Tuning a nanobody against a bacterial UPF0033 protein

The surface this nanobody covered, on a bacterial UPF0033 domain-containing protein, was made of two helical stretches and a neighboring loop. It mixed greasy side chains, including a methionine and a tryptophan, with lysines and acidic residues. Every structure and every effect on binding described here was computed, and none was measured.

The target sequence: MNEETKSGEVVDARGMYCPGPLMELIKTIQLKPVGTVLSVLSTDEGSVKDIPAWIQKVGQVHVGTEKKDGYWDVTVKKVK

The starting nanobody: QVQLQESGGGLVQAGGSLRLSCAASGNISNAYLIGWYRQAPGKEREFVAGIIFEDYPIYADSVKGRFTISRDNAKNTVYLQMNSLKPEDTAVYYCAVILSSRSRRGYYLDYWGQGTQVTVSS

The two are predicted to dock like this:
């Protein structure tokens, strides 16, 4: 148990369609220092697959994906 | 500034193929996304395919396996190869670019072309 889930930043992209949630993540993570943990909130079902795929492609860490009530929370850690 | 000009649209029978081109003027080497949207009569504009950064293609589920996006950096041009076309693909196709913004503008800075009509008859 650590500070990641409590002190992580939130990218609220609920209501956006593909590729909106991924683009919000890309914009945000570029501005953050290494070590930042981000949670992307999305109501777009495609994001559940596209965001982790992009995270893996660019060498960041997909911490996990959690289905909440009515949306997904995809968590990424910037490692480079 | 960036200007975008689409070409390659036309009338084609179902099952056929078309290749759309988008010629860009200006620097798009730092684009967060360059790709294609489409709008059919009575519907909202929807994402079709794009290249995120330099080399990550992403597709809408409705076109996966049938459409392929590619780019030729030397010609500053993006292509959409559309195979196995269906009447449901009938729409005006728009090229779009989202450039990176380092500050207050954000990534919503979009350039759009005028569109090219694709019509797929049965």
């Amino acid at each position: 148990m650590n500070e990641e889930t409590k002190s992580g930043e939130v990218v609220d992209a609920r209501g956006m369609y593909c590729p909106g949630p991924l683009m919000e993540l890309i914009k945000t993570i570029q501005l953050k220092p290494v070590g930042t943990v981000l949670s992307v909130l999305s109501t777009d079902e495609g994001s559940v697959k596209d965001i982790p795929a992009w995270i893996q492609k660019v060498g960041q860490v997909h911490v996990g994906t959690e289905k909440k009530d009515g949306y997904w929370d995809v968590t990424v850690k910037k490692v480079k | 500034q960036v200007q975008l000009q689409e070409s390659g649209g036309g009338l084609v029978q179902a099952g056929g193929s078309l290749r759309l081109s988008c010629a860009a003027s200006g620097n798009i080497s730092n684009a967060y996304l360059i790709g294609w949207y489409r709008q059919a009569p009575g519907k909202e504009r929807e994402f079709v395919a794009g290249i995120i950064f330099e080399d990550y293609p992403i597709y809408a589920d409705s076109v996966k396996g049938r459409f392929t996006i590619s780019r030729d950096n030397a010609k500053n041009t993006v292509y959409l190869q559309m195979n196995s076309l269906k009447p449901e693909d009938t729409a005006v196709y728009y090229c779009a670019v989202i450039l990176s913004s380092r500050s207050r503008r954000g990534y919503y800075l979009d350039y759009w072309g005028q569109g090219t009509q694709v019509t797929v008859s049965s």

Residues are numbered sequentially along each chain, with no antibody numbering scheme. At the start, the binder's CDR1 loop placed Tyr32 and Leu33 on the target's Met23, and its framework residue Phe47 covered the target's Cys18 and Pro19. CDR2 stretched across the target's Leu22, Ile26, Gln30, Asp50, Trp54 and Lys57, while CDR3 met the first helix through the binder's Tyr107. In each round, a script mutated the parent sequence, meaning the best design up to that point.

Round 1 tried Tyr107Trp in CDR3. The tyrosine had rested against the target's Met23, Glu24 and Lys27, with a hydrogen bond to Glu24. The variant was predicted to bind better, and it became the parent sequence. Tryptophan kept the hydrogen bond and the packing with Met23 and Lys27, and the binder's Ile58 picked up the target's Cys18. The broader ring may have covered the methionine and the lysine's carbon chain more fully while still offering a hydrogen bond donor.

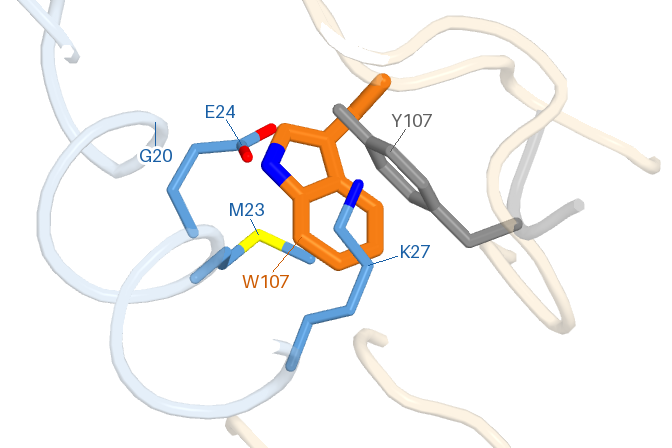
Tyr107Trp near the target's Gly20, Met23, Glu24 and Lys27, with the old binder overlaid on the new pose, the old side chain gray, the new one orange and target residues blue. These views use one predicted model apiece and draw its polar contacts as dashes; the discussion ignores those that don't recur across predictions.

Round 2 tested Ser100Leu, at a CDR3 serine with no lasting contact with the target. Modeling suggested that the binder retained its affinity, and the parent sequence stayed. The leucine and the binder's Tyr108 both gained the target's Lys27, but the binder's Trp107 came off Met23 and Lys27. The gains and losses may have canceled.

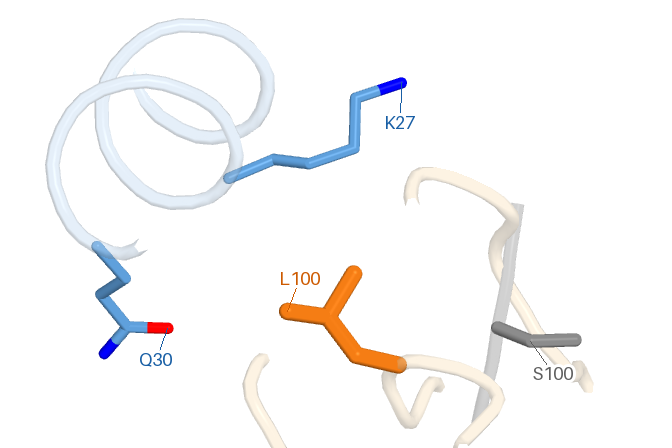
Ser100Leu with the target's Lys27 and Gln30.

Round 3 made Phe53Tyr in CDR2, where the phenylalanine leaned on the target's Ile26. This variant was expected to bind about as tightly as the parent sequence, and was not kept. Tyrosine held on to Ile26 and added a hydrogen bond to the target's Gln30, while the binder's Trp107 traded the target's Lys27 for Gly20. An exposed hydrogen bond often earns little, because it replaces bonds to water.

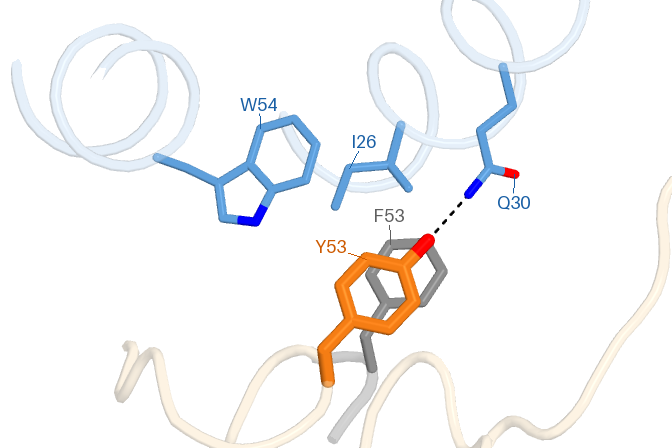
Phe53Tyr with the target's Ile26, Gln30 and Trp54.

Round 4 introduced Arg105Phe, at a CDR3 arginine that had no stable hold on the target. The mutation left predicted affinity about unchanged and was set aside. The ring only grazed the target's Met16, probably burying too little surface to matter.

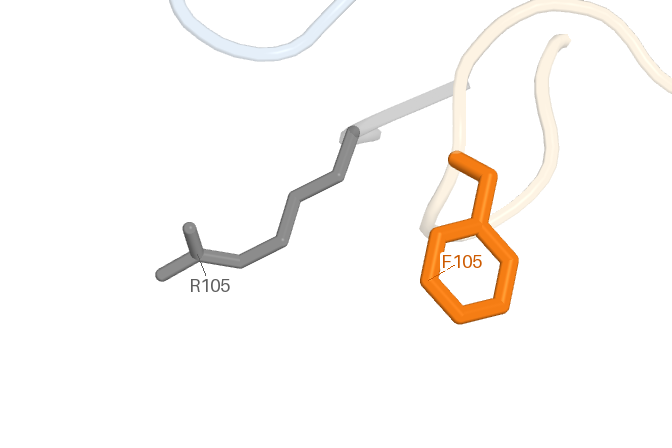
Arg105Phe, with the old binder overlaid on the new pose and no target residue close enough to draw.

Round 5 was Leu33Ile in CDR1. The leucine sat against the target's Pro19 and Met23. Swapped into the parent sequence, isoleucine impaired predicted binding and was dropped. The variant could not be placed reliably on the target, so its contacts were unknown. Isoleucine is as greasy as leucine but branches closer to the backbone, which suggested that this spot was sensitive to shape.

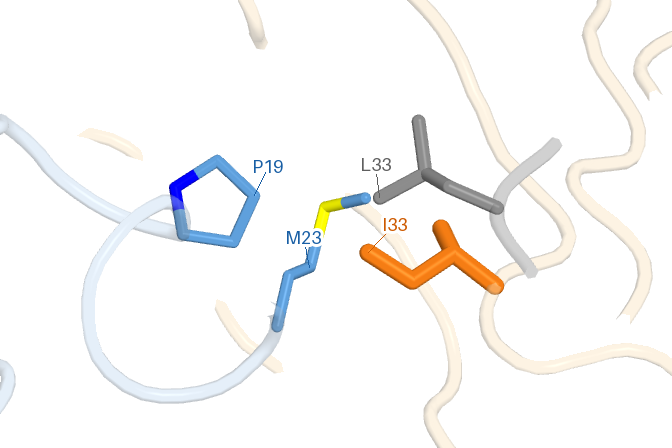
Leu33Ile with the target's Pro19 and Met23.

Round 6 tried Gly106Gln, at a CDR3 glycine that made no regular contact. This variant came out as a weaker binder in the prediction and went no further. Glutamine found no partner either, and the neighboring Trp107 lost the target's Met23. The new side chain may have disturbed the loop, though the contacts did not show how.

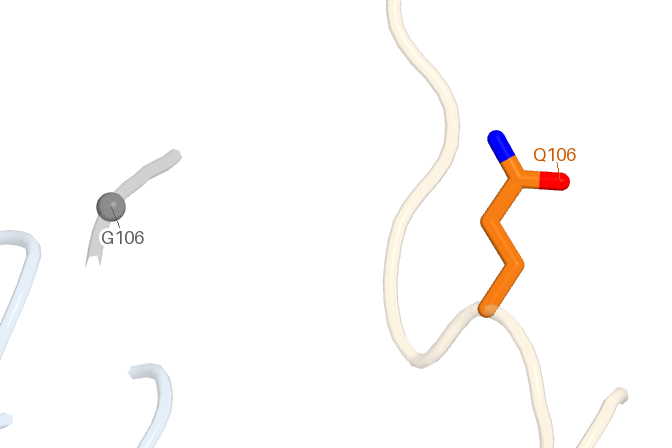
Gly106Gln, with the old binder overlaid on the new pose and no target residue close enough to draw.

Round 7 combined Ile52Val, Asp55Leu and Gly106Asp. The binder's Ile52 had touched the target's Leu22 and Ile26, its Asp55 had formed a salt bridge with the target's Lys57, and its Gly106 had no steady partner. Modeling suggested that affinity held level, so the parent sequence remained. Val52 met the target's Met23 and Ile26, Leu55 merely brushed Lys57, and Asp106 stayed unengaged. Elsewhere, the binder's Phe53 backbone bonded to the target's Trp54, its Tyr56 bonded to Asp50, and its Glu54 met the target's Val58. These gains may have offset the lost salt bridge. Evidently position 106 could also carry a side chain, at least in this company.

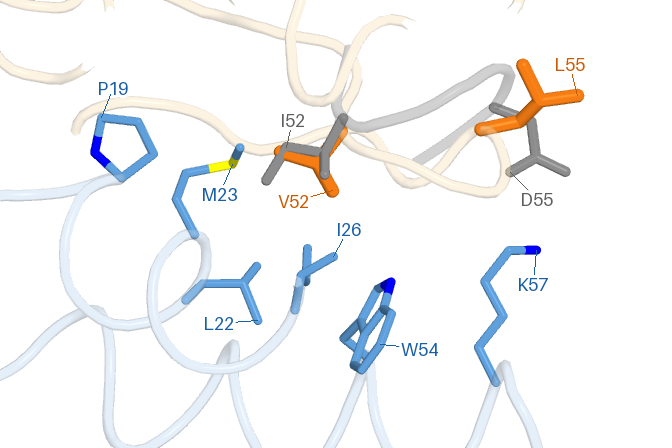
Ile52Val and Asp55Leu with the target's Pro19, Leu22, Met23, Ile26, Trp54 and Lys57.

Round 8 brought together Leu33Tyr, Ile58Leu and Tyr59Phe. In the parent sequence, Leu33 covered the target's Pro19 and Met23, Ile58 lay against its Cys18, Pro19 and Asp50, and Tyr59 skimmed Cys18. The variant was predicted to bind less tightly and was discarded. No trustworthy pose emerged. Two closely packed side chains had changed shape at once, and either could have spoiled the fit.

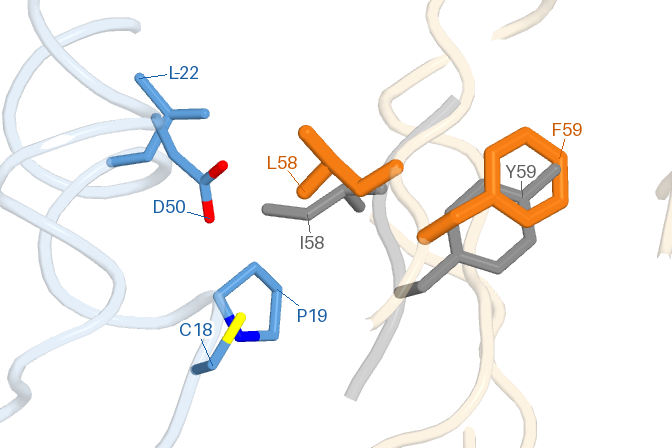
Ile58Leu and Tyr59Phe with the target's Cys18, Pro19, Leu22 and Asp50.

Round 9 made Ile58Val alone, at the CDR2 residue spanning the target's Cys18, Pro19 and Asp50. The mutation lowered predicted affinity and was not carried forward. Valine made only glancing contact with the target's Pro19, Leu22 and Asp50, and the binder's Trp107 lost Lys27. One carbon smaller, it was probably too short to fill the space between the target's loop and helix.

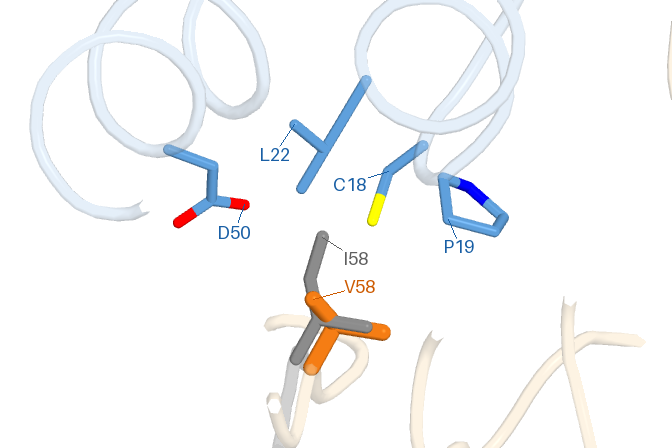
The binder's Ile58Val with the target's Cys18, Pro19, Leu22 and Asp50.

Round 10 tested Arg104Pro, at another CDR3 arginine without a consistent partner. Placed in the parent sequence, it did not appreciably alter computed binding, and was left behind. Proline stayed off the target too, so this position seemed to tolerate both a lost charge and a stiffer backbone.

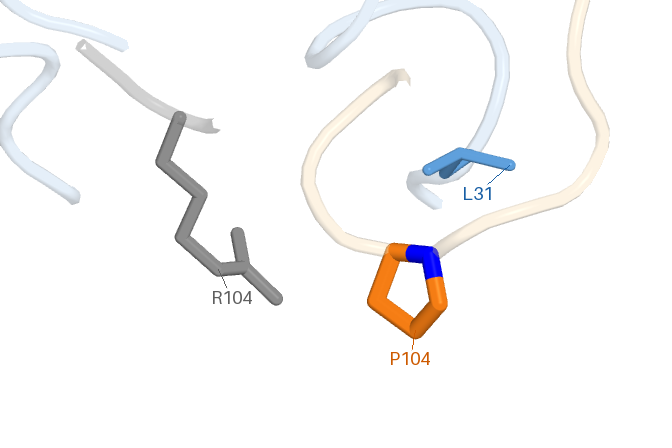
Arg104Pro near the target's Leu31, with the old binder overlaid on the new pose.

Round 11 tried Phe53Glu, replacing the ring that lay on the target's Ile26. The variant was predicted to bind about the same, and the parent sequence stood. Glutamate gave up Ile26 and formed a hydrogen bond with the target's Gln30. With phenylalanine, tyrosine and glutamate all faring alike, this side chain probably contributed little.

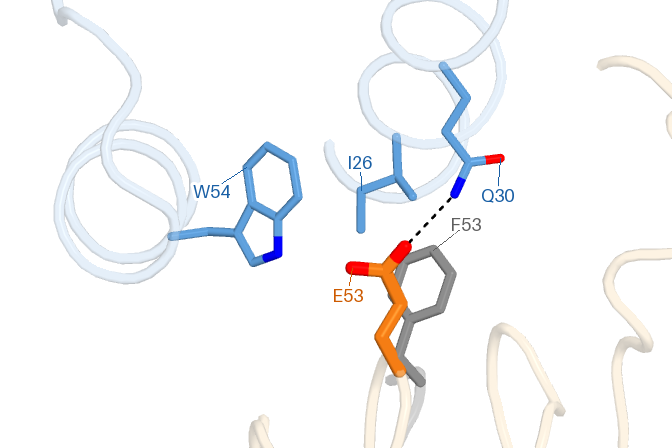
Phe53Glu with the target's Ile26, Gln30 and Trp54.

Round 12 combined Leu33Val, Phe53Asn and Ile58Arg. The old residues had covered, respectively, the target's Pro19 and Met23, its Ile26, and its Cys18, Pro19 and Asp50. Modeling suggested a large loss of affinity, and the variant was dropped. It had no dependable pose to inspect. Earlier single mutations made positions 33 and 58 the likelier causes: valine shortened one greasy side chain, and arginine put a long, charged one in place of the other.

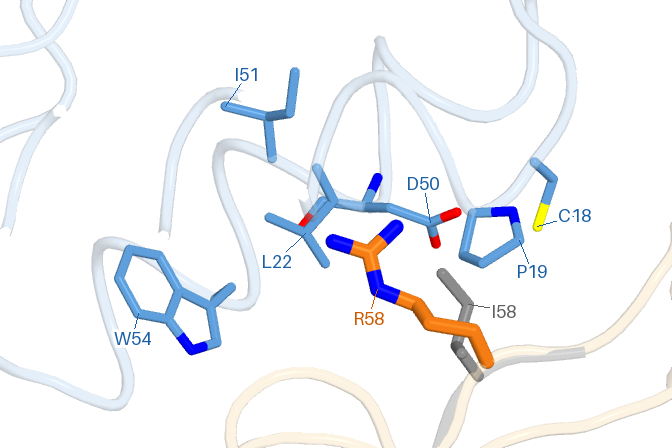
Ile58Arg, with the variant overlaid on the earlier design's pose, near the target's Cys18, Pro19, Leu22, Asp50, Ile51 and Trp54.

Round 13 made Tyr32Val, Ser100Leu and Arg102Tyr. The binder's Tyr32 had rested on the target's Met23, while Ser100 and Arg102 had no steady contacts. This variant was predicted to bind far more tightly, and it became the parent sequence. Val32 reached both Met23 and Ile26 on the target, Leu100 lay along its Lys27 and Gln30, and Tyr102 stayed free. The binder's Asp55 packed against the target's Lys57, and its Tyr56 gained packing and a hydrogen bond with Asp50, although Trp107 left Met23 and Lys27.

The compact valine may have let the binder settle against the helix, with the leucine covering the carbon-rich stems of two polar side chains. Ser100Leu alone had made no clear difference, so the gain seemed to need at least one of the other mutations, but none could be credited individually.

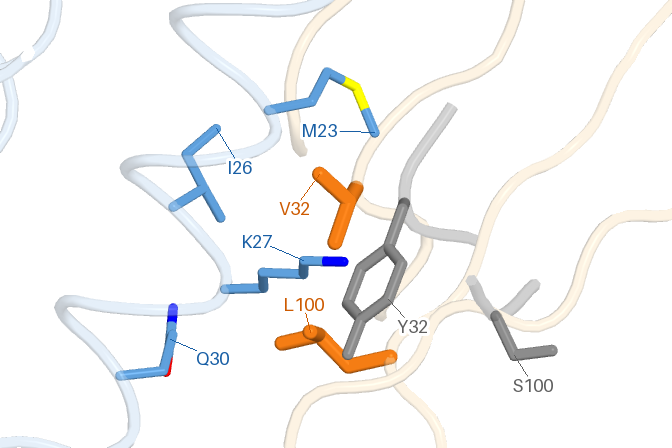
Tyr32Val and Ser100Leu with the target's Met23, Ile26, Lys27 and Gln30.

Round 14 tried Tyr59Phe by itself, at the tyrosine that skimmed the target's Cys18. Predicted affinity stayed about level, and the mutation was not adopted. Phenylalanine touched Cys18 just as lightly, so the hydroxyl appeared dispensable.

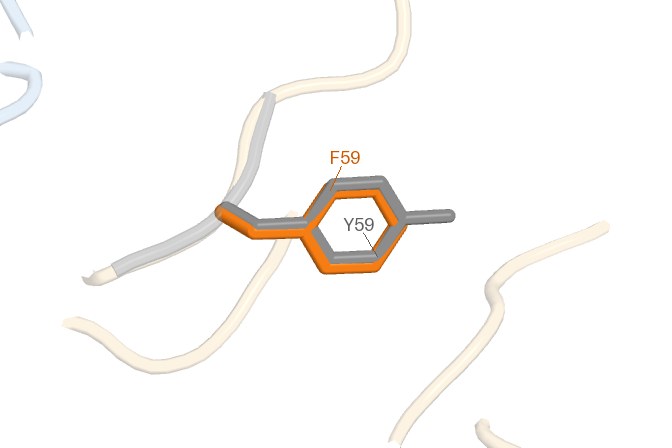
Tyr59Phe, with no target residue close enough to draw.

Round 15 tested Tyr108Glu in CDR3. By now this tyrosine lay against the target's Met23 and Lys27 and hydrogen-bonded to the target's backbone there. Introduced into the parent sequence, glutamate weakened computed binding and was rejected. It made no lasting contact, despite the lysine on offer. The binder shifted too: its Leu33, Tyr102 and Arg104 found new contacts, while its Ile52, Leu100 and Arg105 each lost one. A negative charge was apparently no substitute for a ring that both packed and donated a hydrogen bond.

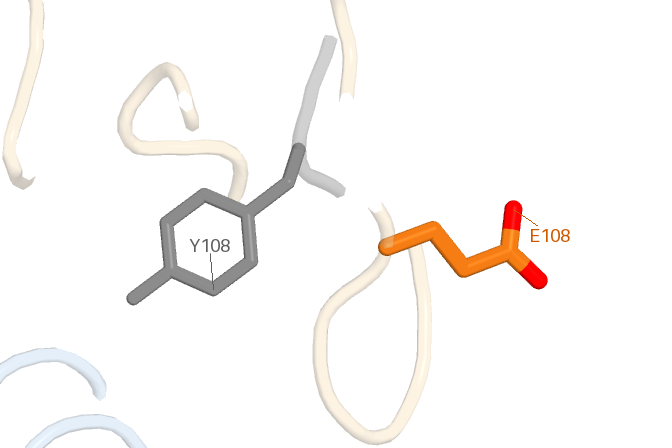
Tyr108Glu, with the old binder overlaid on the new pose and no target residue close enough to draw.

Round 16 made Glu54Pro, at a CDR2 glutamate with no stable contact. The variant was predicted to bind better and took over as the parent sequence. Proline only brushed the target's Val58, but the backbone of the binder's Phe53 gained a hydrogen bond to the target's Trp54. Meanwhile Phe53 lost its packing with Ile26 and Trp54, and the binder's Ile52 also left Ile26. Proline restricts the backbone, so it may have helped by holding the loop in a shape suited to that bond.

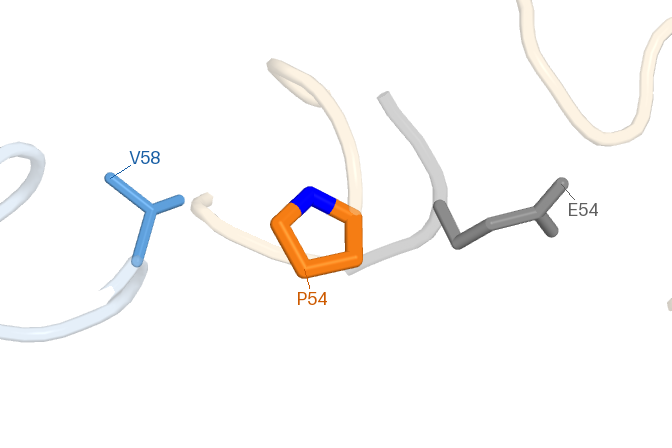
Glu54Pro with the target's Val58.

Round 17 combined Leu33Phe, Tyr59Leu and Gly106Leu. The binder's Leu33 sat on the target's Met23, its Tyr59 skimmed Cys18, and its Gly106 now grazed Lys27 and Leu31. Modeling suggested that the binder lost a great deal of affinity, and the parent sequence was retained. Yet Phe33 covered the target's Pro19 and Met23, Leu106 pressed on Lys27 and Leu31, and Leu59 still grazed Cys18. Other contacts were reshuffled, with the binder's Ile52 losing the target's Trp54, Leu100 losing Gln30 and Arg105 losing Leu31. The contacts did not explain so large a drop, though extra bulk at 33 or 106 may have strained the fit.

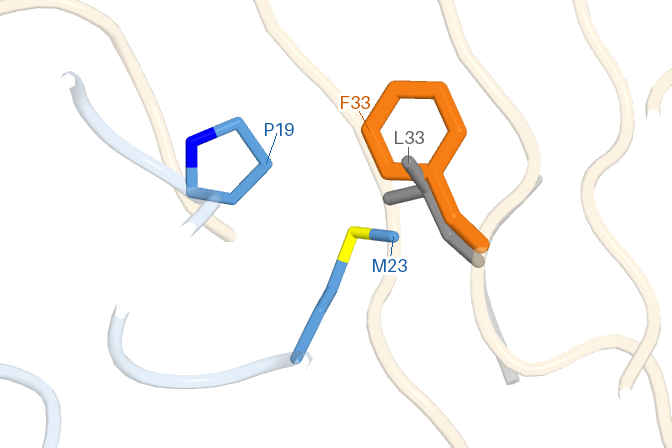
Leu33Phe with the target's Pro19 and Met23.

Round 18 tried Tyr108Leu, again replacing the ring that packed against the target's Met23 and Lys27 and bonded to the backbone there. The variant was expected to bind less tightly than the parent sequence and was not kept. Leucine held only Lys27, losing Met23 and the hydrogen bonding. Together with the glutamate result, this suggested that neither polarity nor greasiness was enough, and that tyrosine suited the site by supplying both with sufficient reach.

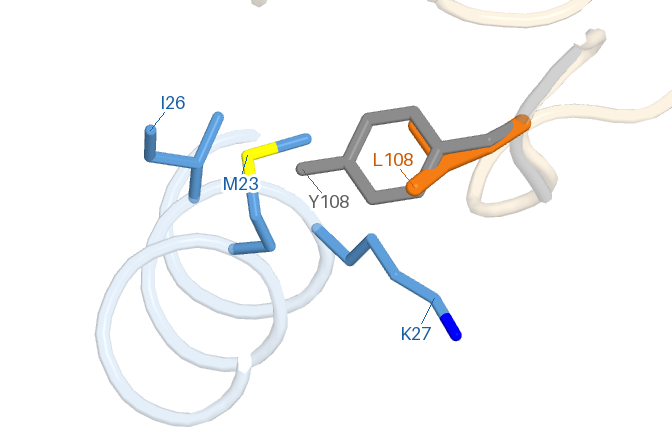
Tyr108Leu with the target's Met23, Ile26 and Lys27.

The best design overall was the one from round 16, carrying Tyr32Val, Glu54Pro, Ser100Leu, Arg102Tyr and Tyr107Trp. It was predicted to bind far better than the starting nanobody, with a confidently modeled interface.

The final sequence: QVQLQESGGGLVQAGGSLRLSCAASGNISNAVLIGWYRQAPGKEREFVAGIIFPDYPIYADSVKGRFTISRDNAKNTVYLQMNSLKPEDTAVYYCAVILLSYSRRGWYLDYWGQGTQVTVSS

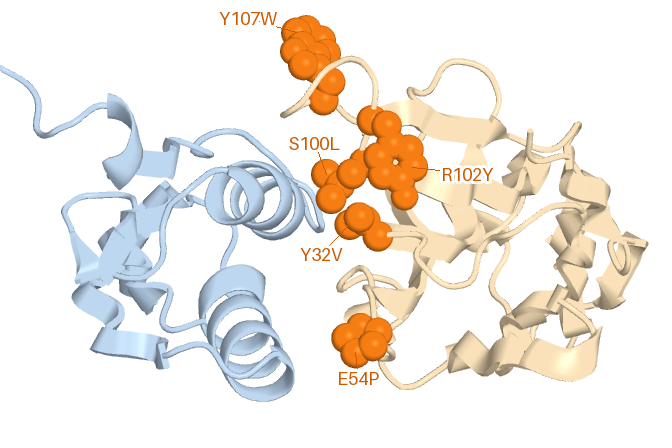
The whole final complex, with the target pale blue, the binder pale orange and the side chains that differ from the start as orange spheres.

For this target, the predictions favored close-fitting, nonpolar cover around Met23, supplied by the binder's Val32, Leu33, Ile98 and Tyr108. They favored leucine at 33, since every variant that replaced it fared worse, and tyrosine at 108 for its ring and its bonding to the target's backbone. Leu100 extended the cover over the target's Lys27 and Gln30. Tryptophan at 107 helped early but was no longer among the final contacts.

On the other side of the site, the predictions favored a full-length isoleucine at binder position 58, beside Phe47, over the target's Cys18 and Pro19. Proline was favored at 54, in a loop where the binder's Ile52 met the target's Leu22 and Trp54, Asp55 paired with Lys57, and Tyr56 lay along the helix and bonded to Asp50. Binder positions 53, 59, 104 and 105 tolerated the single mutations tried. The changes to avoid, by these predictions, were reshaping 33, shortening 58, removing the tyrosine at 108, and putting glutamine or perhaps leucine at 106.